A binder for enterobactin synthase component D from Vibrio faced a mixed chemical problem. The site placed hydrophobic side chains beside a cluster of carboxylates, with lysines and arginines nearby, so a partner had to cover greasy surface while accommodating charges of both signs. The starting design was an acidic minibinder of 66 residues. All structures and binding outcomes described here were computed from models of the complex, and none was measured.

Target sequence: MILPDYCYLSTMPLTHTDQWLSWLKQQGVILPSSLHRAVLKRQCEFLTGRLCARQALEAAGVSTIADIGIGDFREPLWPEGIVGAITHSNDRAAAVVIKSETMPDVKGVGIDIEQVMKEDTAANLRKQILLPQEMDYSRYFPSFAAYATLVFSAKESIYKAIFPRVRKILDFNCAAVTGADSQCIVFTLQEDISPALPAGMSFRVLYELSDQSVQTFVVF

Starting binder sequence: MDVDSLMELVKEKAKKADDDDDDDDDDEDDLEMIIRILLRFAMVTGKSSISEDELDDLLDYLDDFD

This is the structural model for those sequences.
Amino acid sequence: MILPDYCYLSTMPLTHTDQWLSWLKQQGVILPSSLHRAVLKRQCEFLTGRLCARQALEAAGVSTIADIGIGDFREPLWPEGIVGAITHSNDRAAAVVIKSETMPDVKGVGIDIEQVMKEDTAANLRKQILLPQEMDYSRYFPSFAAYATLVFSAKESIYKAIFPRVRKILDFNCAAVTGADSQCIVFTLQEDISPALPAGMSFRVLYELSDQSVQTFVVF
Amino acid sequence: MDVDSLMELVKEKAKKADDDDDDDDDDEDDLEMIIRILLRFAMVTGKSSISEDELDDLLDYLDDFD
Repeated sequence: MILPDYCYLSTMPLTHTDQWLSWLKQQGVILPSSLHRAVLKRQCEFLTGRLCARQALEAAGVSTIADIGIGDFREPLWPEGIVGAITHSNDRAAAVVIKSETMPDVKGVGIDIEQVMKEDTAANLRKQILLPQEMDYSRYFPSFAAYATLVFSAKESIYKAIFPRVRKILDFNCAAVTGADSQCIVFTLQEDISPALPAGMSFRVLYELSDQSVQTFVVF
Repeated sequence: MDVDSLMELVKEKAKKADDDDDDDDDDEDDLEMIIRILLRFAMVTGKSSISEDELDDLLDYLDDFD
């Protein structure tokens, strides 16, 4: 999928090896002490995501960024004047940043990458991911697992985008699918979250779906 | 599905991912997704029988806003 021109996107391959971890540390990204005992997979995911974030910031002209902190809800702490999001799948990580100077009306951004879940997992999680009315749109997608993964990913991207405003954990079903086409899925808030996020507010989520993966992107 | 049922699904998927079965990569991806759903649901509802050790294990497994 093609992002708007005001986005600075960085994507990197991700492998879960000691060699990759060593290379990441040589790039100067810092593994926080809280992750020193994490499994290799977790350490590689975190550092690759942080390197993506640094590259996106550098492309946006934000120099000398060595450290993106971790907030109380485990969110990345972006520099002033930046909205951003980080994501990974099994084989890649990505980060996107947007400069508030360039886009003062954008309050947040979300990006998410997922592997298409197995059909049995999708069946088990149906009611956790989807409201009954969202089922009507599944017929337009290659499989139920692909649709369920796409909706999960889109709801994750929406949550990432609105989190700076809401600053609390939200139910997956606070937003529901109300439209879809080949490039976008439209979600509508099902309840008032805040004055800036009233019930009925819509989000246009860009997506790309392959046989094995989903990518989603949204601005708030 | 309630928190206890989600936790049992996590345990089931974690055991399959540890086996030397040829589909383990798909089970690991699904496991992370289930854990994110489990934690979201437990925190929103406040209904949880998750032990402190289990919670620490789940949080160590997850990445930041991933």

The binder's second helix supplied most of the initial interface. Its Met33, Ile34 and Ile37 lay against a target surface that included Met117, Leu125 and Phe152, while its Arg36 and Arg40 reached the target's carboxylates. Each mutant was built from the running best, initially this design, and compared with it.

When leucine 9 to aspartate, aspartate 30 to serine and aspartate 64 to tyrosine were introduced together, binding was predicted to weaken. Leu9, in the first helix, had grazed the target's Asn124 and Leu125. Asp30, in the second, had hydrogen-bonded to the target's Thr121 and Lys118 backbone, and Asp64, in the tail, had rested against its Arg74. The mutant could not be placed reliably. Shortening residue 30 may have cost hydrogen bonds, but no substitution could be blamed individually.

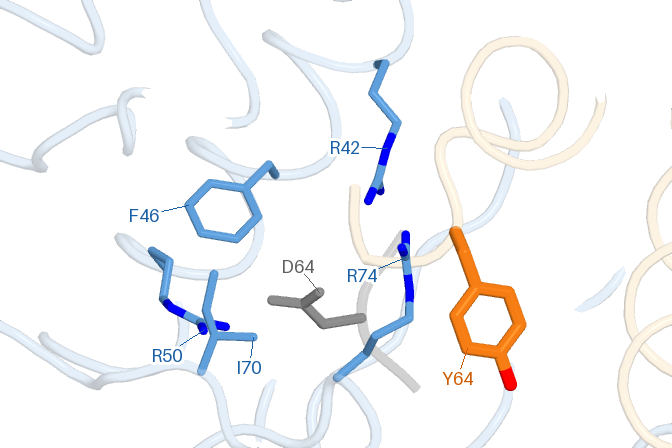
Aspartate 64 to tyrosine, laid onto the earlier design's pose near the target's Arg42, Phe46 and Arg74, with the old side chain gray, the new one orange and target residues blue. Here and below, any dashes link polar atoms that lie close in one sampled model; a bond that most other predictions lack is treated as absent in the text.

The leucine 59 to valine mutant was predicted to bind about as well as the running best. Leu59, in the third helix, had touched the target's Arg74 and hydrogen-bonded to it through the backbone. The shorter valine only brushed that arginine, and the binder's Asp63 lost its salt bridge to the target's Arg42, suggesting that these contacts were dispensable.

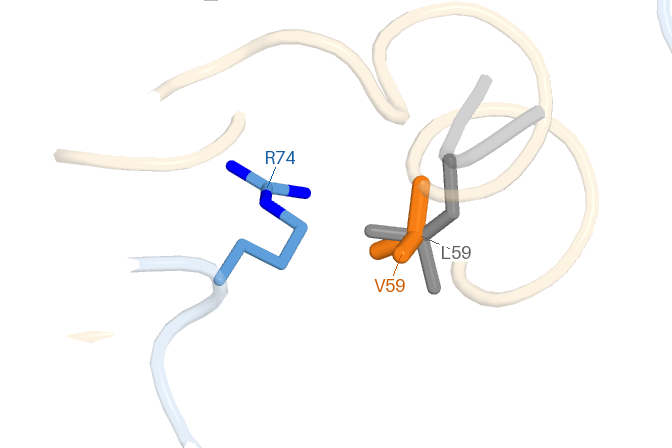
Leucine 59 to valine beside the target's Arg74.

Computed affinity was maintained after valine 44 to isoleucine, in the second helix. Both side chains lay against the target's loop of Ile169, Leu170 and Asp171. The extra methylene group apparently fitted without finding much more to bury.

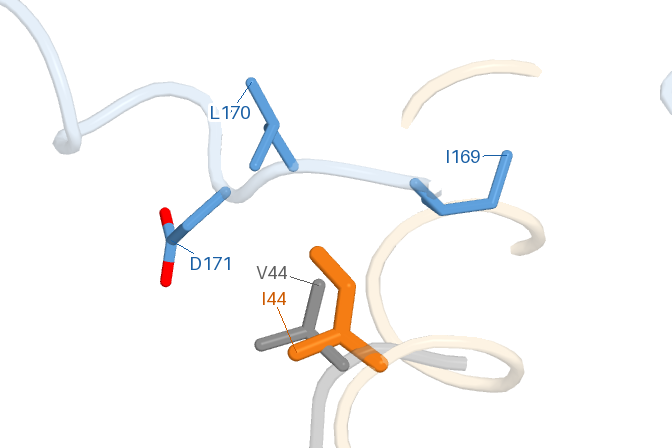
Valine 44 to isoleucine with the target's Ile169, Leu170 and Asp171.

With tyrosine 61 to glutamine in the third helix, binding was expected to stay about the same. The tyrosine had skimmed the target's Lys41 and Arg42, and the glutamine kept only a light touch on Arg42. The aromatic ring seemed to contribute little at this stage.

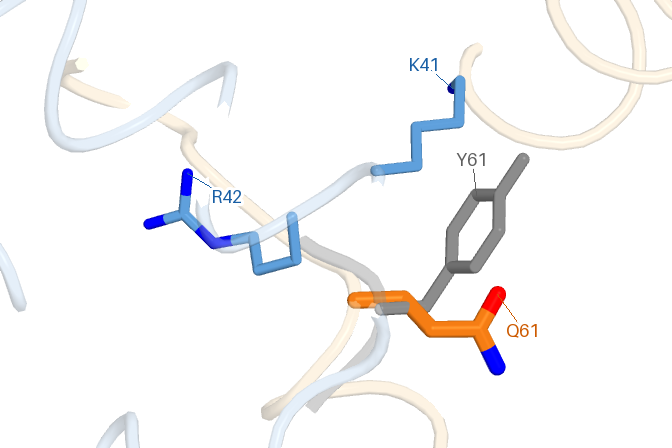
Tyrosine 61 to glutamine near the target's Lys41 and Arg42.

The mutant combining methionine 33 to arginine, arginine 40 to leucine and phenylalanine 65 to lysine was modelled as a far worse binder than the running best. In the second helix, Met33 had nestled against the target's Glu114, Met117 and Phe152. Arg40 had paired with the target's Glu156, hydrogen-bonded to its Leu170 backbone and lain along Tyr159, Ile169 and Phe172. Phe65, in the tail, had touched the target's Pro76. No dependable pose emerged. Leucine cannot reproduce arginine's polar bonds, and a charge at position 33 might have been costly to bury, although these effects were not separated.

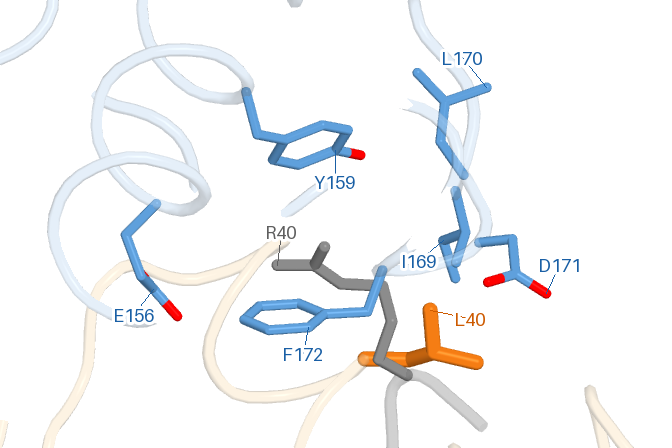
Arginine 40 to leucine among the target's Glu156, Tyr159, Ile169 and Phe172.

Predicted affinity held level after aspartate 27 to glutamate, in the second helix. The salt bridge to the target's Lys118 survived, and the longer side chain also leaned against that lysine. A flexible lysine could presumably meet a carboxylate at either length.

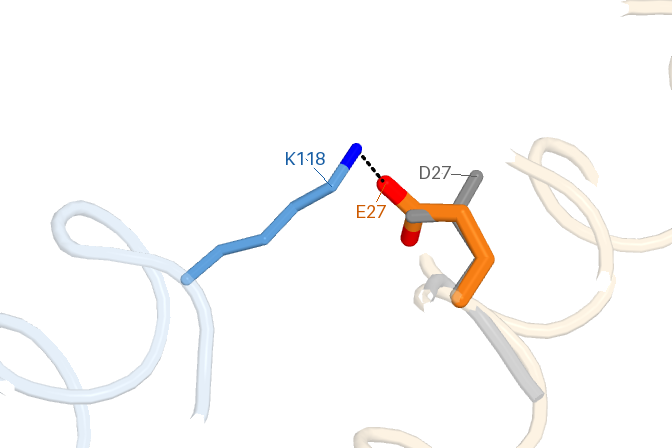
Aspartate 27 to glutamate beside the target's Lys118.

Introducing aspartate 29 to glutamate, in the same helix, left predicted binding about where it was. The aspartate had touched the target's Gln115, and the glutamate reached Asn90 as well, while the binder's Asp26 gained a hydrogen bond to Gln115. Neither acid at position 29 had a positive partner on the target.

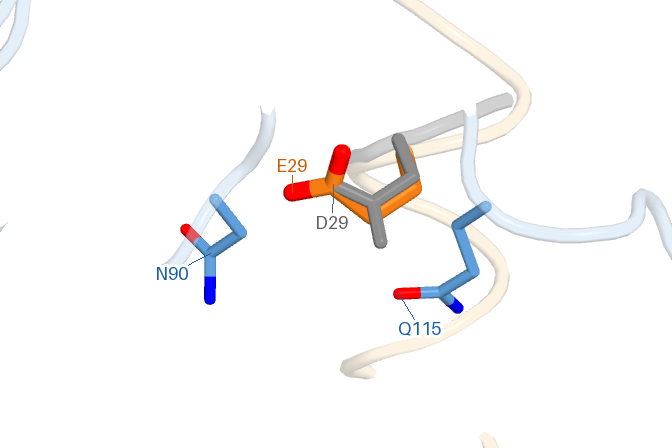
Aspartate 29 to glutamate with the target's Asn90 and Gln115.

The aspartate 29 to alanine mutant was predicted to be a better binder and became the running best. Alanine still touched the target's Gln115. The binder's Asp26 hydrogen-bonded to that glutamine and its Glu28 met the target's Lys41, but both contacts had also appeared in mutants that brought no gain. More plausibly, alanine favored the helix while removing a charge from a crowded acidic stretch, a charge that glutamate had retained.

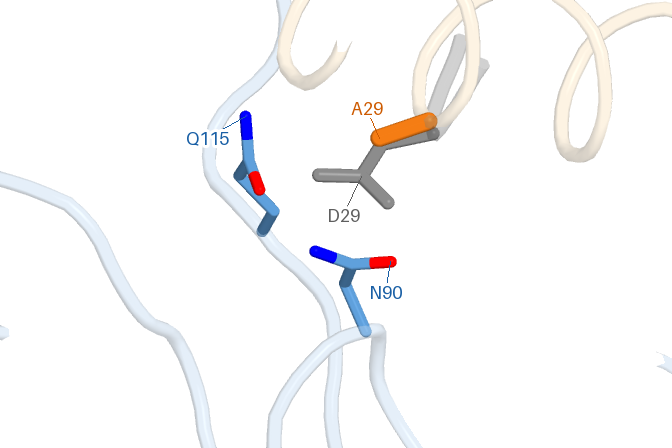
Aspartate 29 to alanine with the target's Asn90 and Gln115.

On this new background, computed affinity was maintained following phenylalanine 41 to histidine, in the second helix. The phenylalanine had no persistent contact with the target, and the histidine only grazed its Gln128. Neither ring appeared to engage the surface usefully.

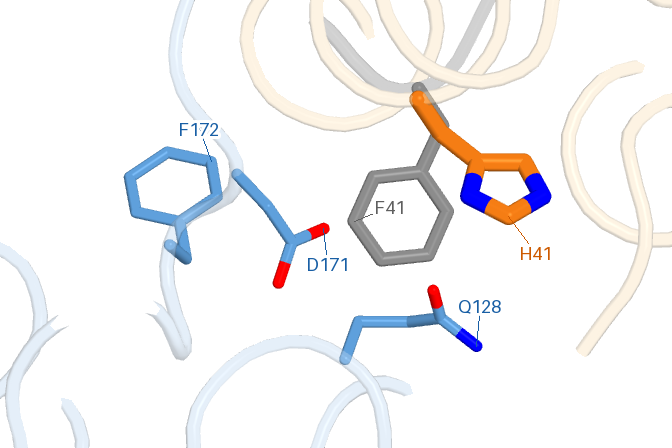
Phenylalanine 41 to histidine near the target's Gln128, Asp171 and Phe172.

When aspartate 64 to isoleucine was introduced into the tail, binding was expected to change little. Contact with the target's Arg74 gave way to glancing contacts with Phe73, Glu156, Tyr159 and Ile169. The binder's Asp60 gained a salt bridge to Arg74, while its Phe65 left Arg74 and Lys160. The tail seemed to exchange one arrangement for an equivalent one.

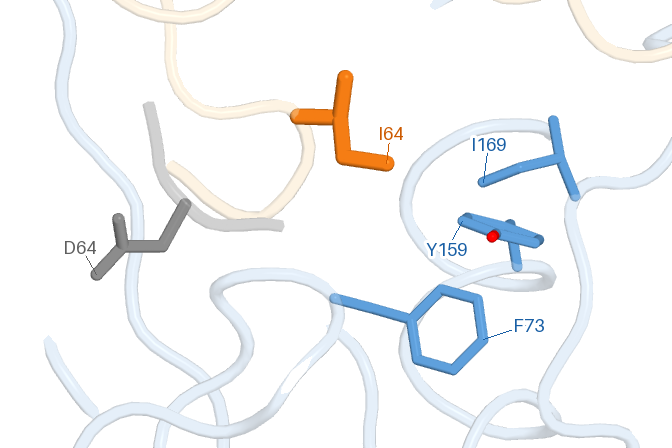
Aspartate 64 to isoleucine, with the old binder laid onto the new pose near the target's Phe73, Tyr159 and Ile169.

The phenylalanine 65 to leucine mutant was modelled as roughly the equal of the running best. In that design the ring lay against the target's Arg74, Glu75, Pro76, Tyr159, Lys160 and Phe163, whereas leucine merely skimmed Phe73 and Arg74. The binder's Asp66 picked up the target's Ile86, but the contacts did not clearly explain why so large a loss was tolerated.

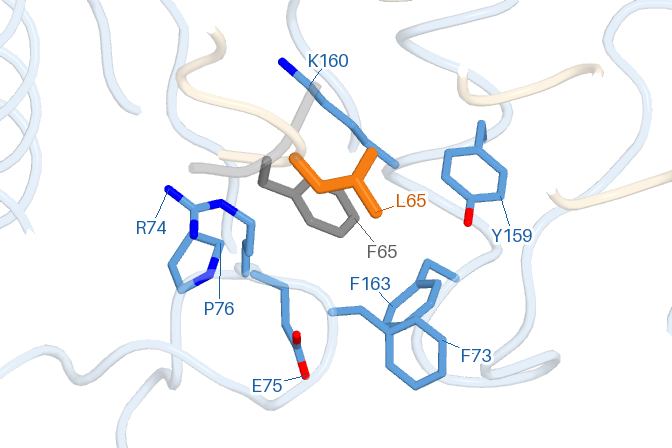
Phenylalanine 65 to leucine with the target's Phe73, Arg74, Pro76, Tyr159 and Phe163.

Predicted affinity fell sharply after aspartate 25 to glutamate, aspartate 30 to tyrosine and aspartate 63 to glutamate, made together. In the second helix, Asp25 had only brushed the target's Asn90 and Gln115, whereas Asp30 had fitted against Met117, Lys118 and Thr121 and made hydrogen bonds there. Asp63, in the tail, had paired with the target's Arg42. The mutant's placement was uncertain. Tyrosine, like serine earlier, may have failed to supply the carboxylate's hydrogen bonds, though neither was tested alone.

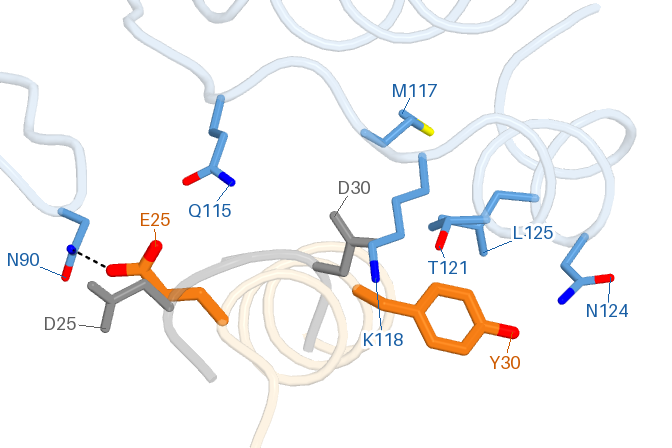
Aspartate 30 to tyrosine and aspartate 25 to glutamate near the target's Asn90, Gln115, Met117, Lys118 and Thr121.

With arginine 40 to glutamate, aspartate 60 to tryptophan and aspartate 63 to tryptophan, binding was predicted to weaken greatly. Arg40 had formed a salt bridge with the target's Glu156, and Asp63 with its Arg42, which Asp60 in the third helix touched lightly. The model settled on no trustworthy pose. Glutamate at position 40 would have faced a like charge, a likely penalty, but the bulky tryptophans could also have contributed.

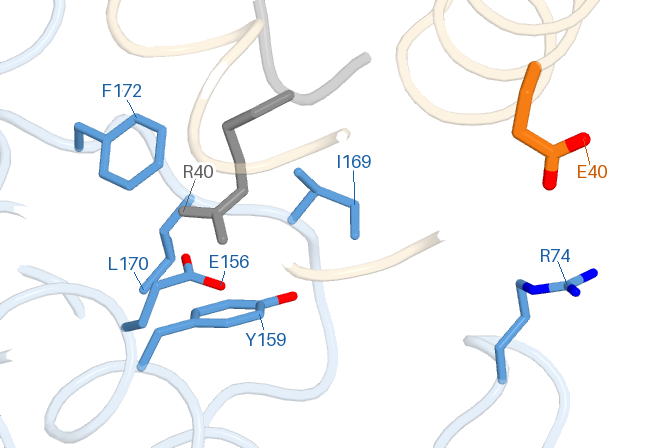
Arginine 40 to glutamate, laid onto the earlier design's pose near the target's Glu156, Tyr159, Ile169 and Phe172.

The arginine 36 to histidine mutant was predicted to bind as well as the running best. This second-helix arginine had formed salt bridges with the target's Asp112, Glu114 and Glu156. Histidine gave these up but stayed against Phe152 and hydrogen-bonded to Glu156, while the binder's Asp60 paired with the target's Arg74. A polar side chain apparently sufficed here without the full network of ion pairs.

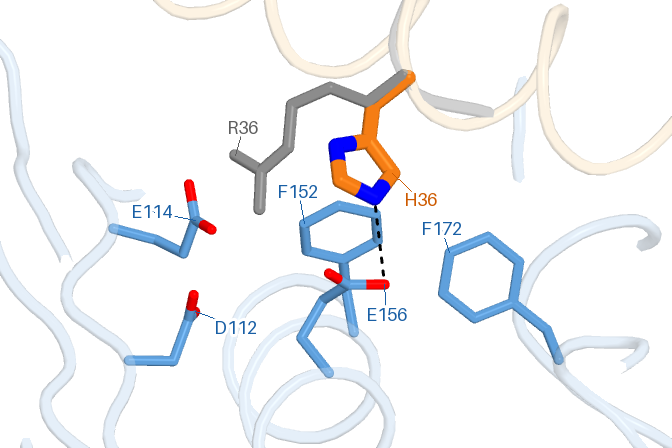
Arginine 36 to histidine among the target's Asp112, Glu114, Phe152 and Glu156.

Computed affinity rose greatly following leucine 62 to alanine, and this mutant became the running best. Leu62, just past the third helix, had hydrogen-bonded through its backbone to the target's Arg42, which alanine only grazed. Elsewhere, the binder's Glu32 settled against the target's His88 and its Leu59 against Arg74. Removing bulk may have let the binder seat more closely, but these modest contact changes did not account for the size of the gain.

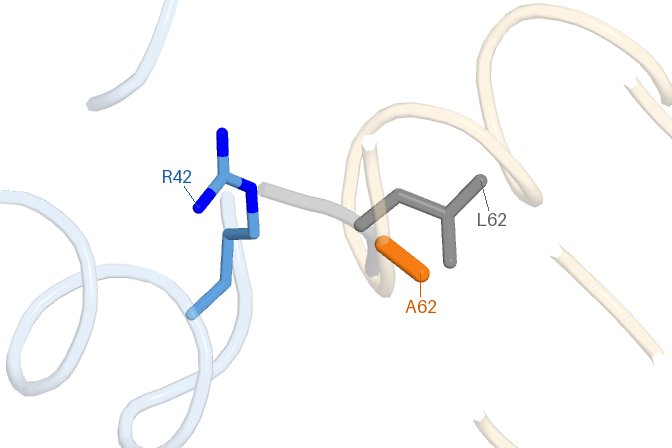
Leucine 62 to alanine beside the target's Arg42.

When phenylalanine 41 to lysine, leucine 59 to tyrosine and aspartate 60 to asparagine were added, binding was predicted to improve, and the running best took on all three. Where the phenylalanine had found no lasting partner, the lysine formed a salt bridge with the target's Asp171, hydrogen-bonded to its Gln128 backbone and lay against Phe172. Its reach and charge seemed to suit this spot better than either ring. In the third helix, Tyr59 kept the contact with the target's Arg74, and Asn60 kept that with Ala38 while gaining a backbone hydrogen bond to Val39. The credit could not be divided among the substitutions.

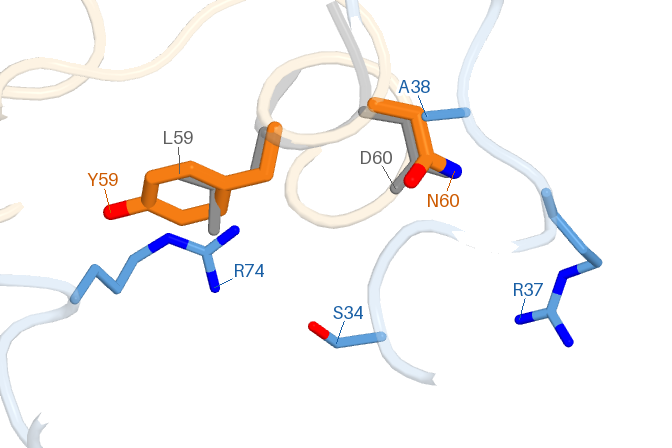
Aspartate 60 to asparagine and leucine 59 to tyrosine near the target's Ser34, Arg37, Ala38 and Arg74.

The aspartate 26 to glutamine mutant was modelled as comparable to the running best. This second-helix residue kept its hydrogen bond to the target's Gln115, added one to the Val116 backbone and touched Lys118. At a probably exposed position, the new bond may simply have replaced one to water.

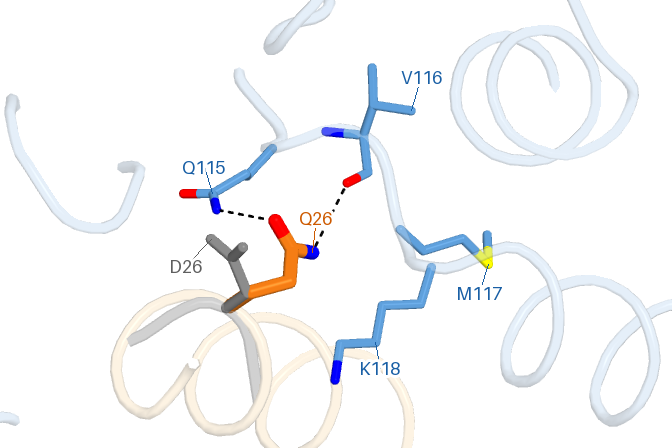
Aspartate 26 to glutamine with the target's Gln115, Val116 and Lys118.

Predicted affinity decreased following alanine 62 to aspartate. Alanine had sat lightly against the target's Arg42 and Glu45. The aspartate hydrogen-bonded to the target's His88 but brought its negative charge close to Glu45. The binder's Glu32 also lost its close fit against His88, and its Asn60 lost the backbone bond to the target's Val39. Taken with the leucine result, this suggested that position 62 suited a small, uncharged side chain.

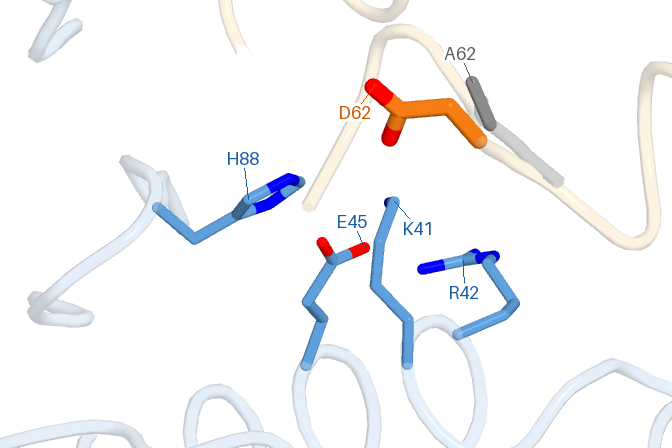
Alanine 62 to aspartate among the target's Lys41, Arg42, Glu45 and His88.

The best design overall therefore carried aspartate 29 to alanine, phenylalanine 41 to lysine, leucine 59 to tyrosine, aspartate 60 to asparagine and leucine 62 to alanine. It was predicted to bind far better than the starting design, and its interface was modelled with confidence.

Final binder sequence: MDVDSLMELVKEKAKKADDDDDDDDDDEADLEMIIRILLRKAMVTGKSSISEDELDDLYNYADDFD

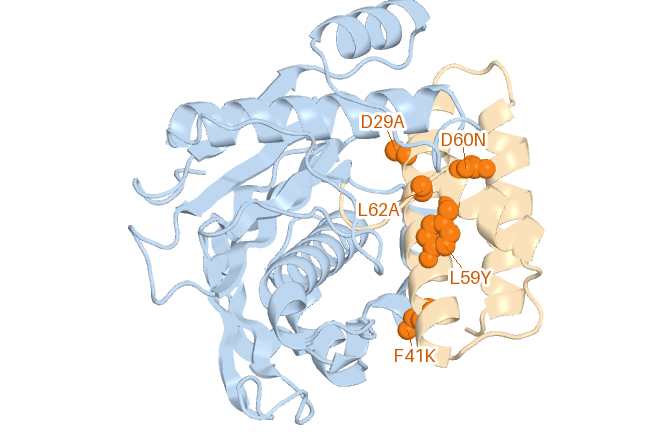
The whole final complex, with the target pale blue, the binder pale orange and the side chains that differ from the start shown as orange spheres.

For this target, the predictions favored a central helix presenting hydrophobic side chains at binder positions 33, 34 and 37 to the target's Met117, Leu125 and Phe152, and at 43 and 44 to its Ile169 loop. Around these, they favored aspartate at 30 for the target's Thr121 and Lys118 backbone, arginine at 40 for Glu156, and lysine at 41 for Asp171, although all three were judged only in combined mutants. Position 36 accepted arginine or histidine, position 27 either acid, and the tail residues 64 and 65 tolerated considerable change. The clearest individual gains came from alanine at 29 and especially at 62. The predictions argued against an unpaired acid at 29, against bulk at 62 or a carboxylate there beside the target's Glu45, and, more tentatively, against disturbing the binder's Asp30, Met33 or Arg40.